The nanobody covered a mostly helical surface of its target, a transposase putative helix-turn-helix domain-containing protein from Bacilli. Two helical stretches formed this surface, mixing aromatic and aliphatic side chains with polar and charged ones.

Target sequence: MTLKGIRLRIYPNKEQQLKIKLNFSYNWFVWNQMLNMMITRYENNPQATFLNAFALNNLLPTLKSYYHWLKEAEITSLQVTNHDLVEAYKKFFKKTRSITQV

Starting nanobody: EVQLVESGGGLVQAGGSLRLSCAASGSNSRYVRSRWYRQAPGKQRELVASIDNFGNTNYVDSVKGRFTISRDNAENTLYLQMNSLKPEDTAVYYCWDLRKGGDLDPYWGQGTQVTVSS

All structures were computer models, and every effect on binding was predicted from them rather than measured. Residues were numbered sequentially along each chain, not by an antibody scheme. Each mutant carried swaps in the nanobody and was compared with the parent sequence, the best design up to that point.

The first mutant carried L98Y in CDR3, where leucine rested against target Phe92. It ranked far lower than the parent sequence, and the complex could not be modelled reliably. Tyrosine's larger, hydroxyl-tipped ring probably did not fit the space that leucine occupied.

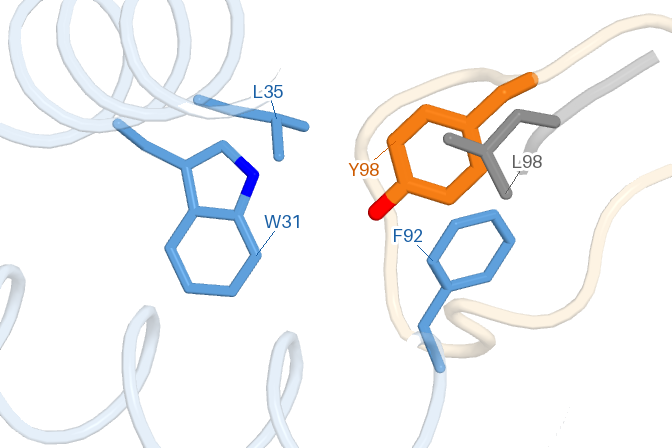
L98Y is shown with the old side chain in gray, the new one in orange, and target Trp31, Leu35 and Phe92 in blue. Each close-up shows one of several predicted models, with close polar atoms joined by dashes; the text counts only contacts that most of the models share.

The next mutant combined R30H in CDR1 with K100Y and P106E in CDR3. Arg30 had touched target Trp28, Lys100 had lain against Trp28 and Trp31, and Pro106 had met Phe92. This mutant was predicted to bind more tightly and became the parent sequence. The new residues kept the same partners. Elsewhere, binder Val32 reached target Leu35, binder Leu104 reached Tyr89, and binder Asn53 replaced Asp52 in hydrogen bonding to target Asn36, while binder Trp96 left Phe92. Tyrosine plausibly suited the tryptophans better than lysine, but no single swap could be credited.

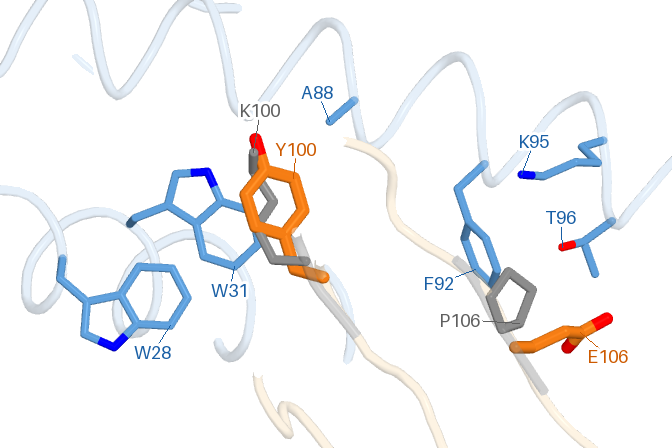
K100Y and P106E appear with target Trp28, Trp31, Phe92 and Thr96.

N53Y, Y100M and E106N were then made together. Asn53 in CDR2 had hydrogen bonded to target Asn32 and Asn36, Tyr100 had touched both tryptophans, and Glu106 had touched Phe92. The ranking hardly moved, and the swaps were not kept. Tyr53 lay against target Trp28 and Asn32, hydrogen bonding to the former; Met100 added target Ala88 to the tryptophans; and Asn106 stayed on Phe92. Binder Asp52 regained its hydrogen bond, while binder Arg33 lost a salt bridge to target Glu43. Gains and losses may have cancelled.

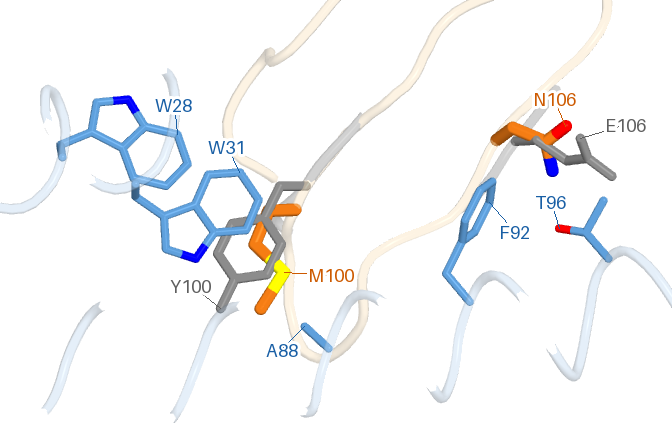
Y100M and E106N are drawn beside target Trp28, Trp31, Ala88 and Phe92.

L98Y was tried again in the newer parent sequence, whose Leu98 still contacted target Phe92. The mutant was expected to be a much weaker binder and had no dependable placement on the target. The intervening swaps had apparently made no room for tyrosine.

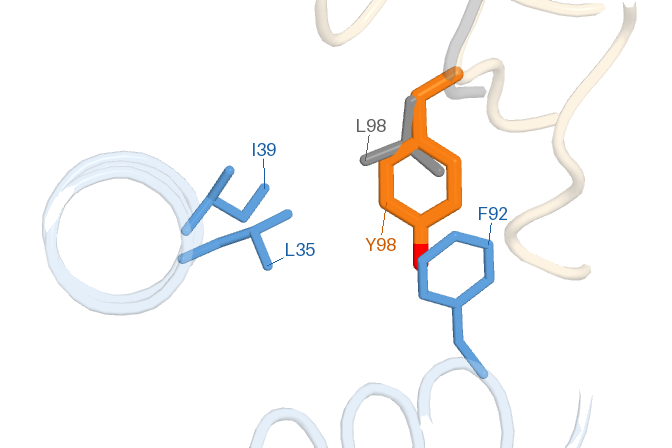
L98Y is overlaid on the parent sequence's pose, near target Leu35, Ile39 and Phe92.

D52T replaced a CDR2 aspartate that leaned on target Asn36. Predicted binding was essentially unchanged, so aspartate stayed. Threonine made the same contact, suggesting that a negative charge was unnecessary here.

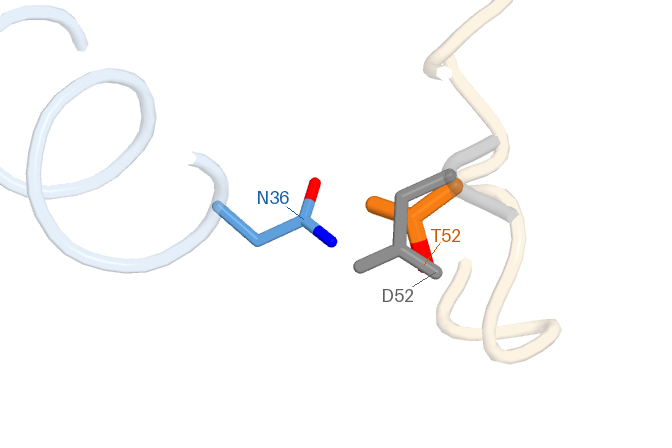
D52T is shown next to target Asn36.

In CDR1, R35H exchanged an arginine that formed a salt bridge with target Glu43. The mutant outperformed the parent sequence in silico and replaced it. His35 rested against Glu43 without the salt bridge, the binder's framework Leu47 joined it there, and binder Glu106 reached target Thr96. The compact ring may have let the surfaces settle closer together. Exposed salt bridges often contribute little, because water already stabilizes both charges.

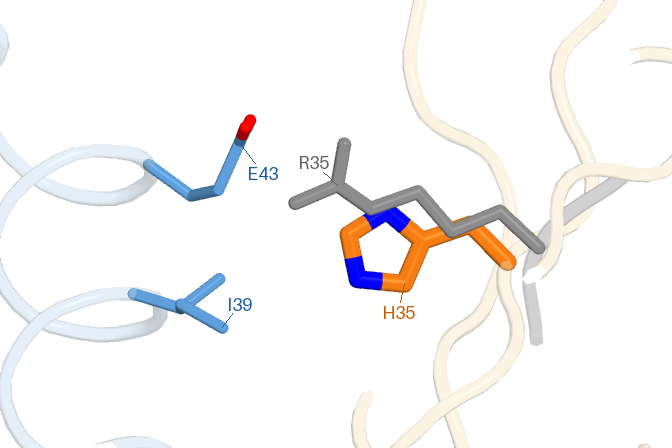
R35H appears with target Ile39 and Glu43.

Another mutant joined L98V, Y100N and D105L in CDR3. Leu98 had touched target Phe92, Tyr100 had covered Trp28 and Trp31, and Asp105 had formed a salt bridge with Lys95. It performed about as well as the parent sequence in silico and was set aside. Val98 retained Phe92, but Asn100 only grazed Trp31, and Leu105 only brushed Phe92 and Lys95. Binder His30 and His35 lost their contacts, whereas binder Ser50 and Asn58 gained hydrogen bonds to target Glu43 and binder Phe54 reached Trp28. These additions perhaps compensated for a looser CDR3.

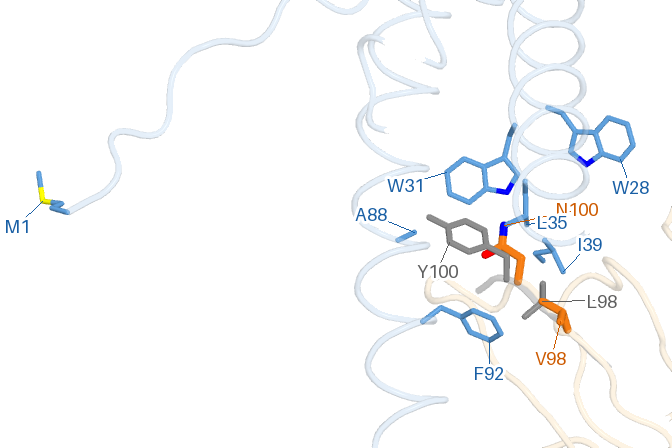
L98V and Y100N are shown among target Trp28, Trp31, Leu35, Ile39 and Phe92.

E106T altered the glutamate lying against target Phe92 and Thr96. This swap was expected to hurt binding badly. Threonine kept Phe92 but not Thr96, and binder His35 parted from target Glu43. A short, branched, neutral side chain probably lacked the reach or charge that helped seat the nanobody.

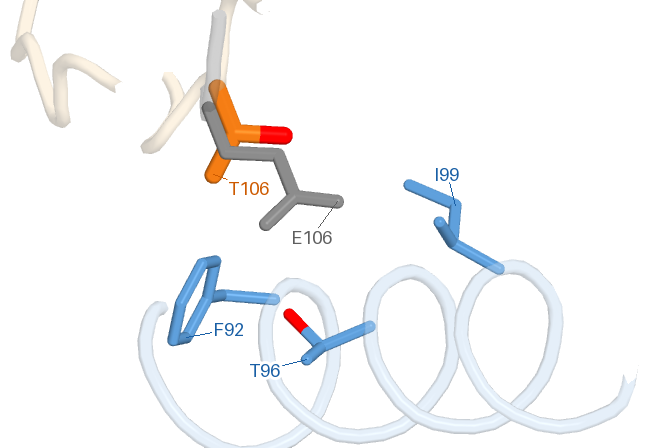
E106T is drawn with target Phe92, Thr96 and Ile99.

V32T, L98F and L104W came as a set. Binder Val32 had touched target Leu35, and Leu98 had touched Phe92. Leu104 had nestled among target Leu35, Ala88, Tyr89 and Phe92, its backbone hydrogen bonded to Lys95. The mutant underperformed severely in silico, yielding no trustworthy bound structure. Crowding by the larger rings was a likely cause, although the added polarity at binder position 32 could also have mattered.

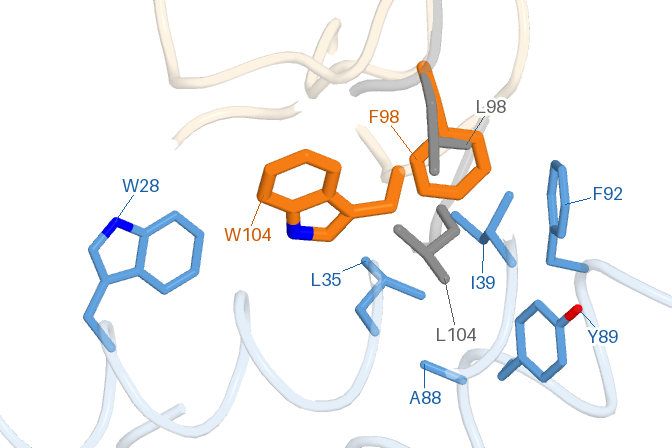
L104W and L98F are laid onto the parent sequence's pose, beside target Leu35, Ala88, Tyr89 and Phe92.

D52Q and F54Y in CDR2 were combined with L98P. Asp52 had contacted target Asn36, Phe54 had spread across Phe29, Asn32 and Gln33, and Leu98 had met Phe92. The combination ranked far lower, and its position on the target was uncertain. Proline may have distorted the CDR3 backbone, but its effect could not be separated from those of the other swaps.

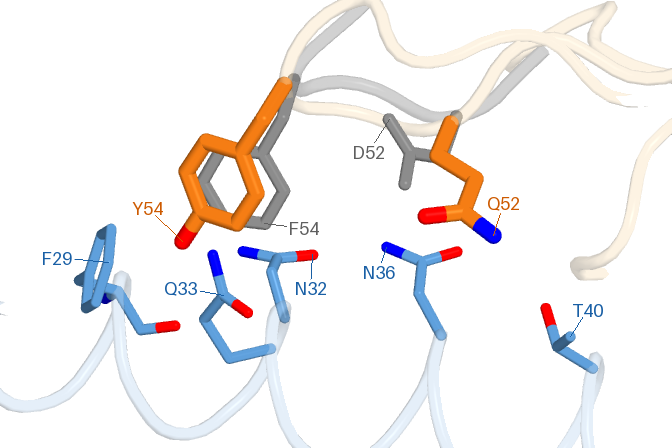
F54Y and D52Q are superimposed on the parent sequence's pose, with target Phe29, Asn32, Gln33 and Asn36.

R33L changed a CDR1 arginine that hydrogen bonded to target Asn36 and Thr40 and ran alongside Ile39. The mutant was predicted to bind far more weakly, and no convincing complex emerged. Leucine could offer a nonpolar surface but no side-chain hydrogen bonds, so arginine's polar tip was probably an anchor.

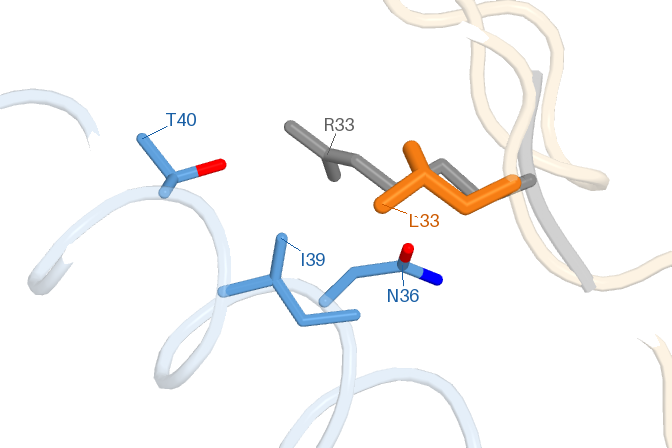
R33L is placed on the parent sequence's pose, near target Asn36, Ile39 and Thr40.

Y100F removed the hydroxyl from the ring that lay on target Trp28 and Trp31. It was expected neither to help nor to hurt, and tyrosine was retained. Phenylalanine touched both tryptophans, implying that the hydroxyl added little.

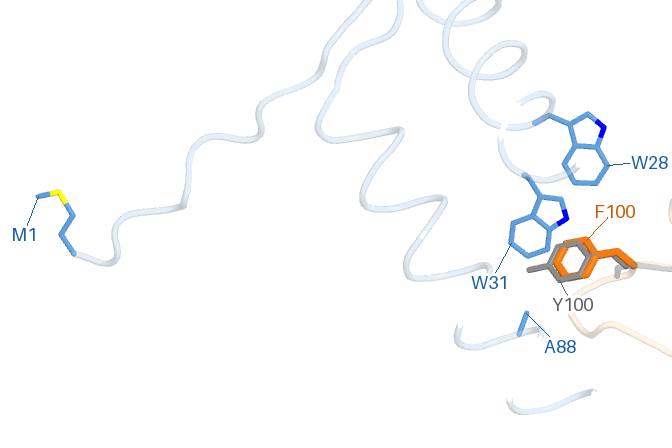
Y100F appears beside target Trp28, Trp31 and Ala88.

E106P restored the starting proline where glutamate contacted target Phe92 and Thr96. This mutant ranked lower. Proline held only Phe92; binder Arg33 lost its hydrogen bond to target Thr40, and binder His35 left Glu43. Binder Trp96 returned to Phe92, and binder Leu104 traded target Tyr89 for Trp31. The isolated reversal showed that the predictions preferred glutamate in this background, perhaps because it influenced how the whole nanobody sat.

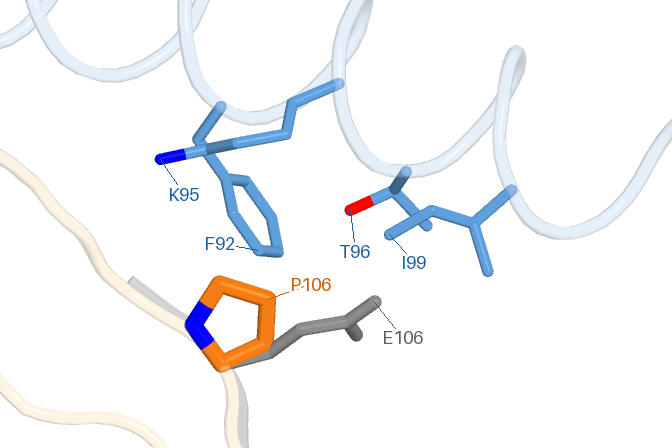
E106P is shown with target Phe92, Lys95 and Thr96.

D105T replaced the aspartate that formed a salt bridge with target Lys95. The mutant ranked about level with the parent sequence and was not adopted. Threonine found no lasting partner, which suggested that this salt bridge was dispensable.

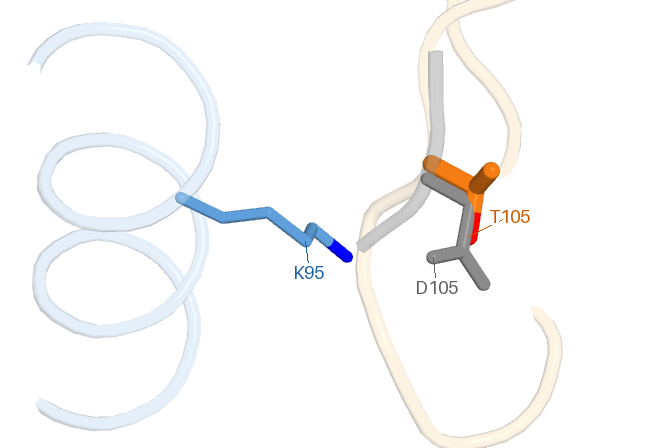
D105T is drawn next to target Lys95.

D52Q, F54P and E106D were tested together. Asp52 had touched target Asn36, Phe54 had covered Phe29, Asn32 and Gln33, and Glu106 had reached Phe92 and Thr96. The result was expected to be a far weaker binder. Gln52 stayed on Asn36, but Pro54 made no consistent contact, and Asp106 kept only Phe92. Binder Asn53 lost its hydrogen bonds, and binder His35 lost Glu43. Removing the aromatic ring, constraining CDR2 and shortening the acidic side chain could each have contributed.

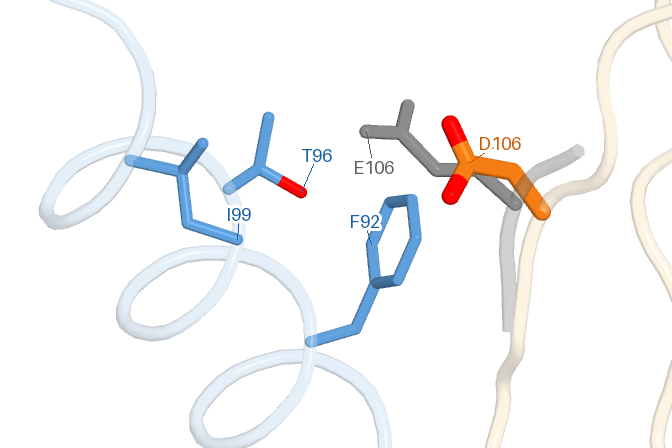
E106D appears with target Phe92, Thr96 and Ile99.

L104I moved the branch point of the side chain seated among target Leu35, Ala88, Tyr89 and Phe92. The swap was expected to help binding and was kept. Isoleucine preserved those contacts and added target Trp31, although the backbone hydrogen bond to Lys95 was no longer seen. Its shape probably matched this hydrophobic patch better without adding bulk.

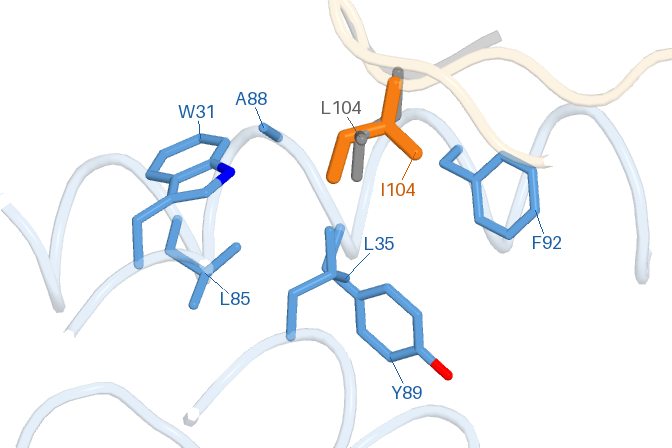
L104I is shown among target Trp31, Leu35, Leu85, Ala88, Tyr89 and Phe92.

That mutant was the best overall, carrying R30H, R35H, K100Y, L104I and P106E. It ranked far higher than the starting nanobody, and its interface was modelled with confidence. In that model, binder Leu98 touched target Leu35 and Ile39 as well as Phe92, and binder Glu106 formed a salt bridge with Arg97 in a target loop.

Final nanobody: EVQLVESGGGLVQAGGSLRLSCAASGSNSHYVRSHWYRQAPGKQRELVASIDNFGNTNYVDSVKGRFTISRDNAENTLYLQMNSLKPEDTAVYYCWDLRYGGDIDEYWGQGTQVTVSS

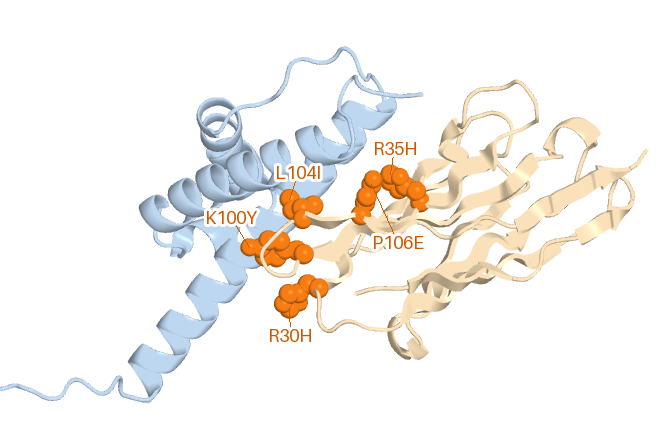
The final complex is shown with the target in pale blue, the binder in pale orange, and side chains that differ from the start as orange spheres.

Against this target, the predictions favored moderately sized aliphatic side chains on the patch around Leu35 and Phe92: isoleucine at binder position 104 and leucine at 98, where valine was tolerated in one combination. Around that core, they favored binder Arg33 for hydrogen bonds to target Asn36 and Thr40, binder His35 beside Glu43, and the long, acidic binder Glu106 near Thr96 and Arg97. Tyrosine and phenylalanine served about equally at binder position 100, against the target's tryptophans. Binder Asn53 and Phe54 covered the helix around target Asn32, though neither was tested alone, and the charges at binder positions 52 and 105 appeared optional.

The clearest choices to avoid in the binder were tyrosine at 98, leucine at 33, and threonine or proline at 106. With less certainty, because they came only in combinations, the predictions also disfavored phenylalanine at 98, tryptophan at 104, aspartate at 106, and proline at 54 or 98.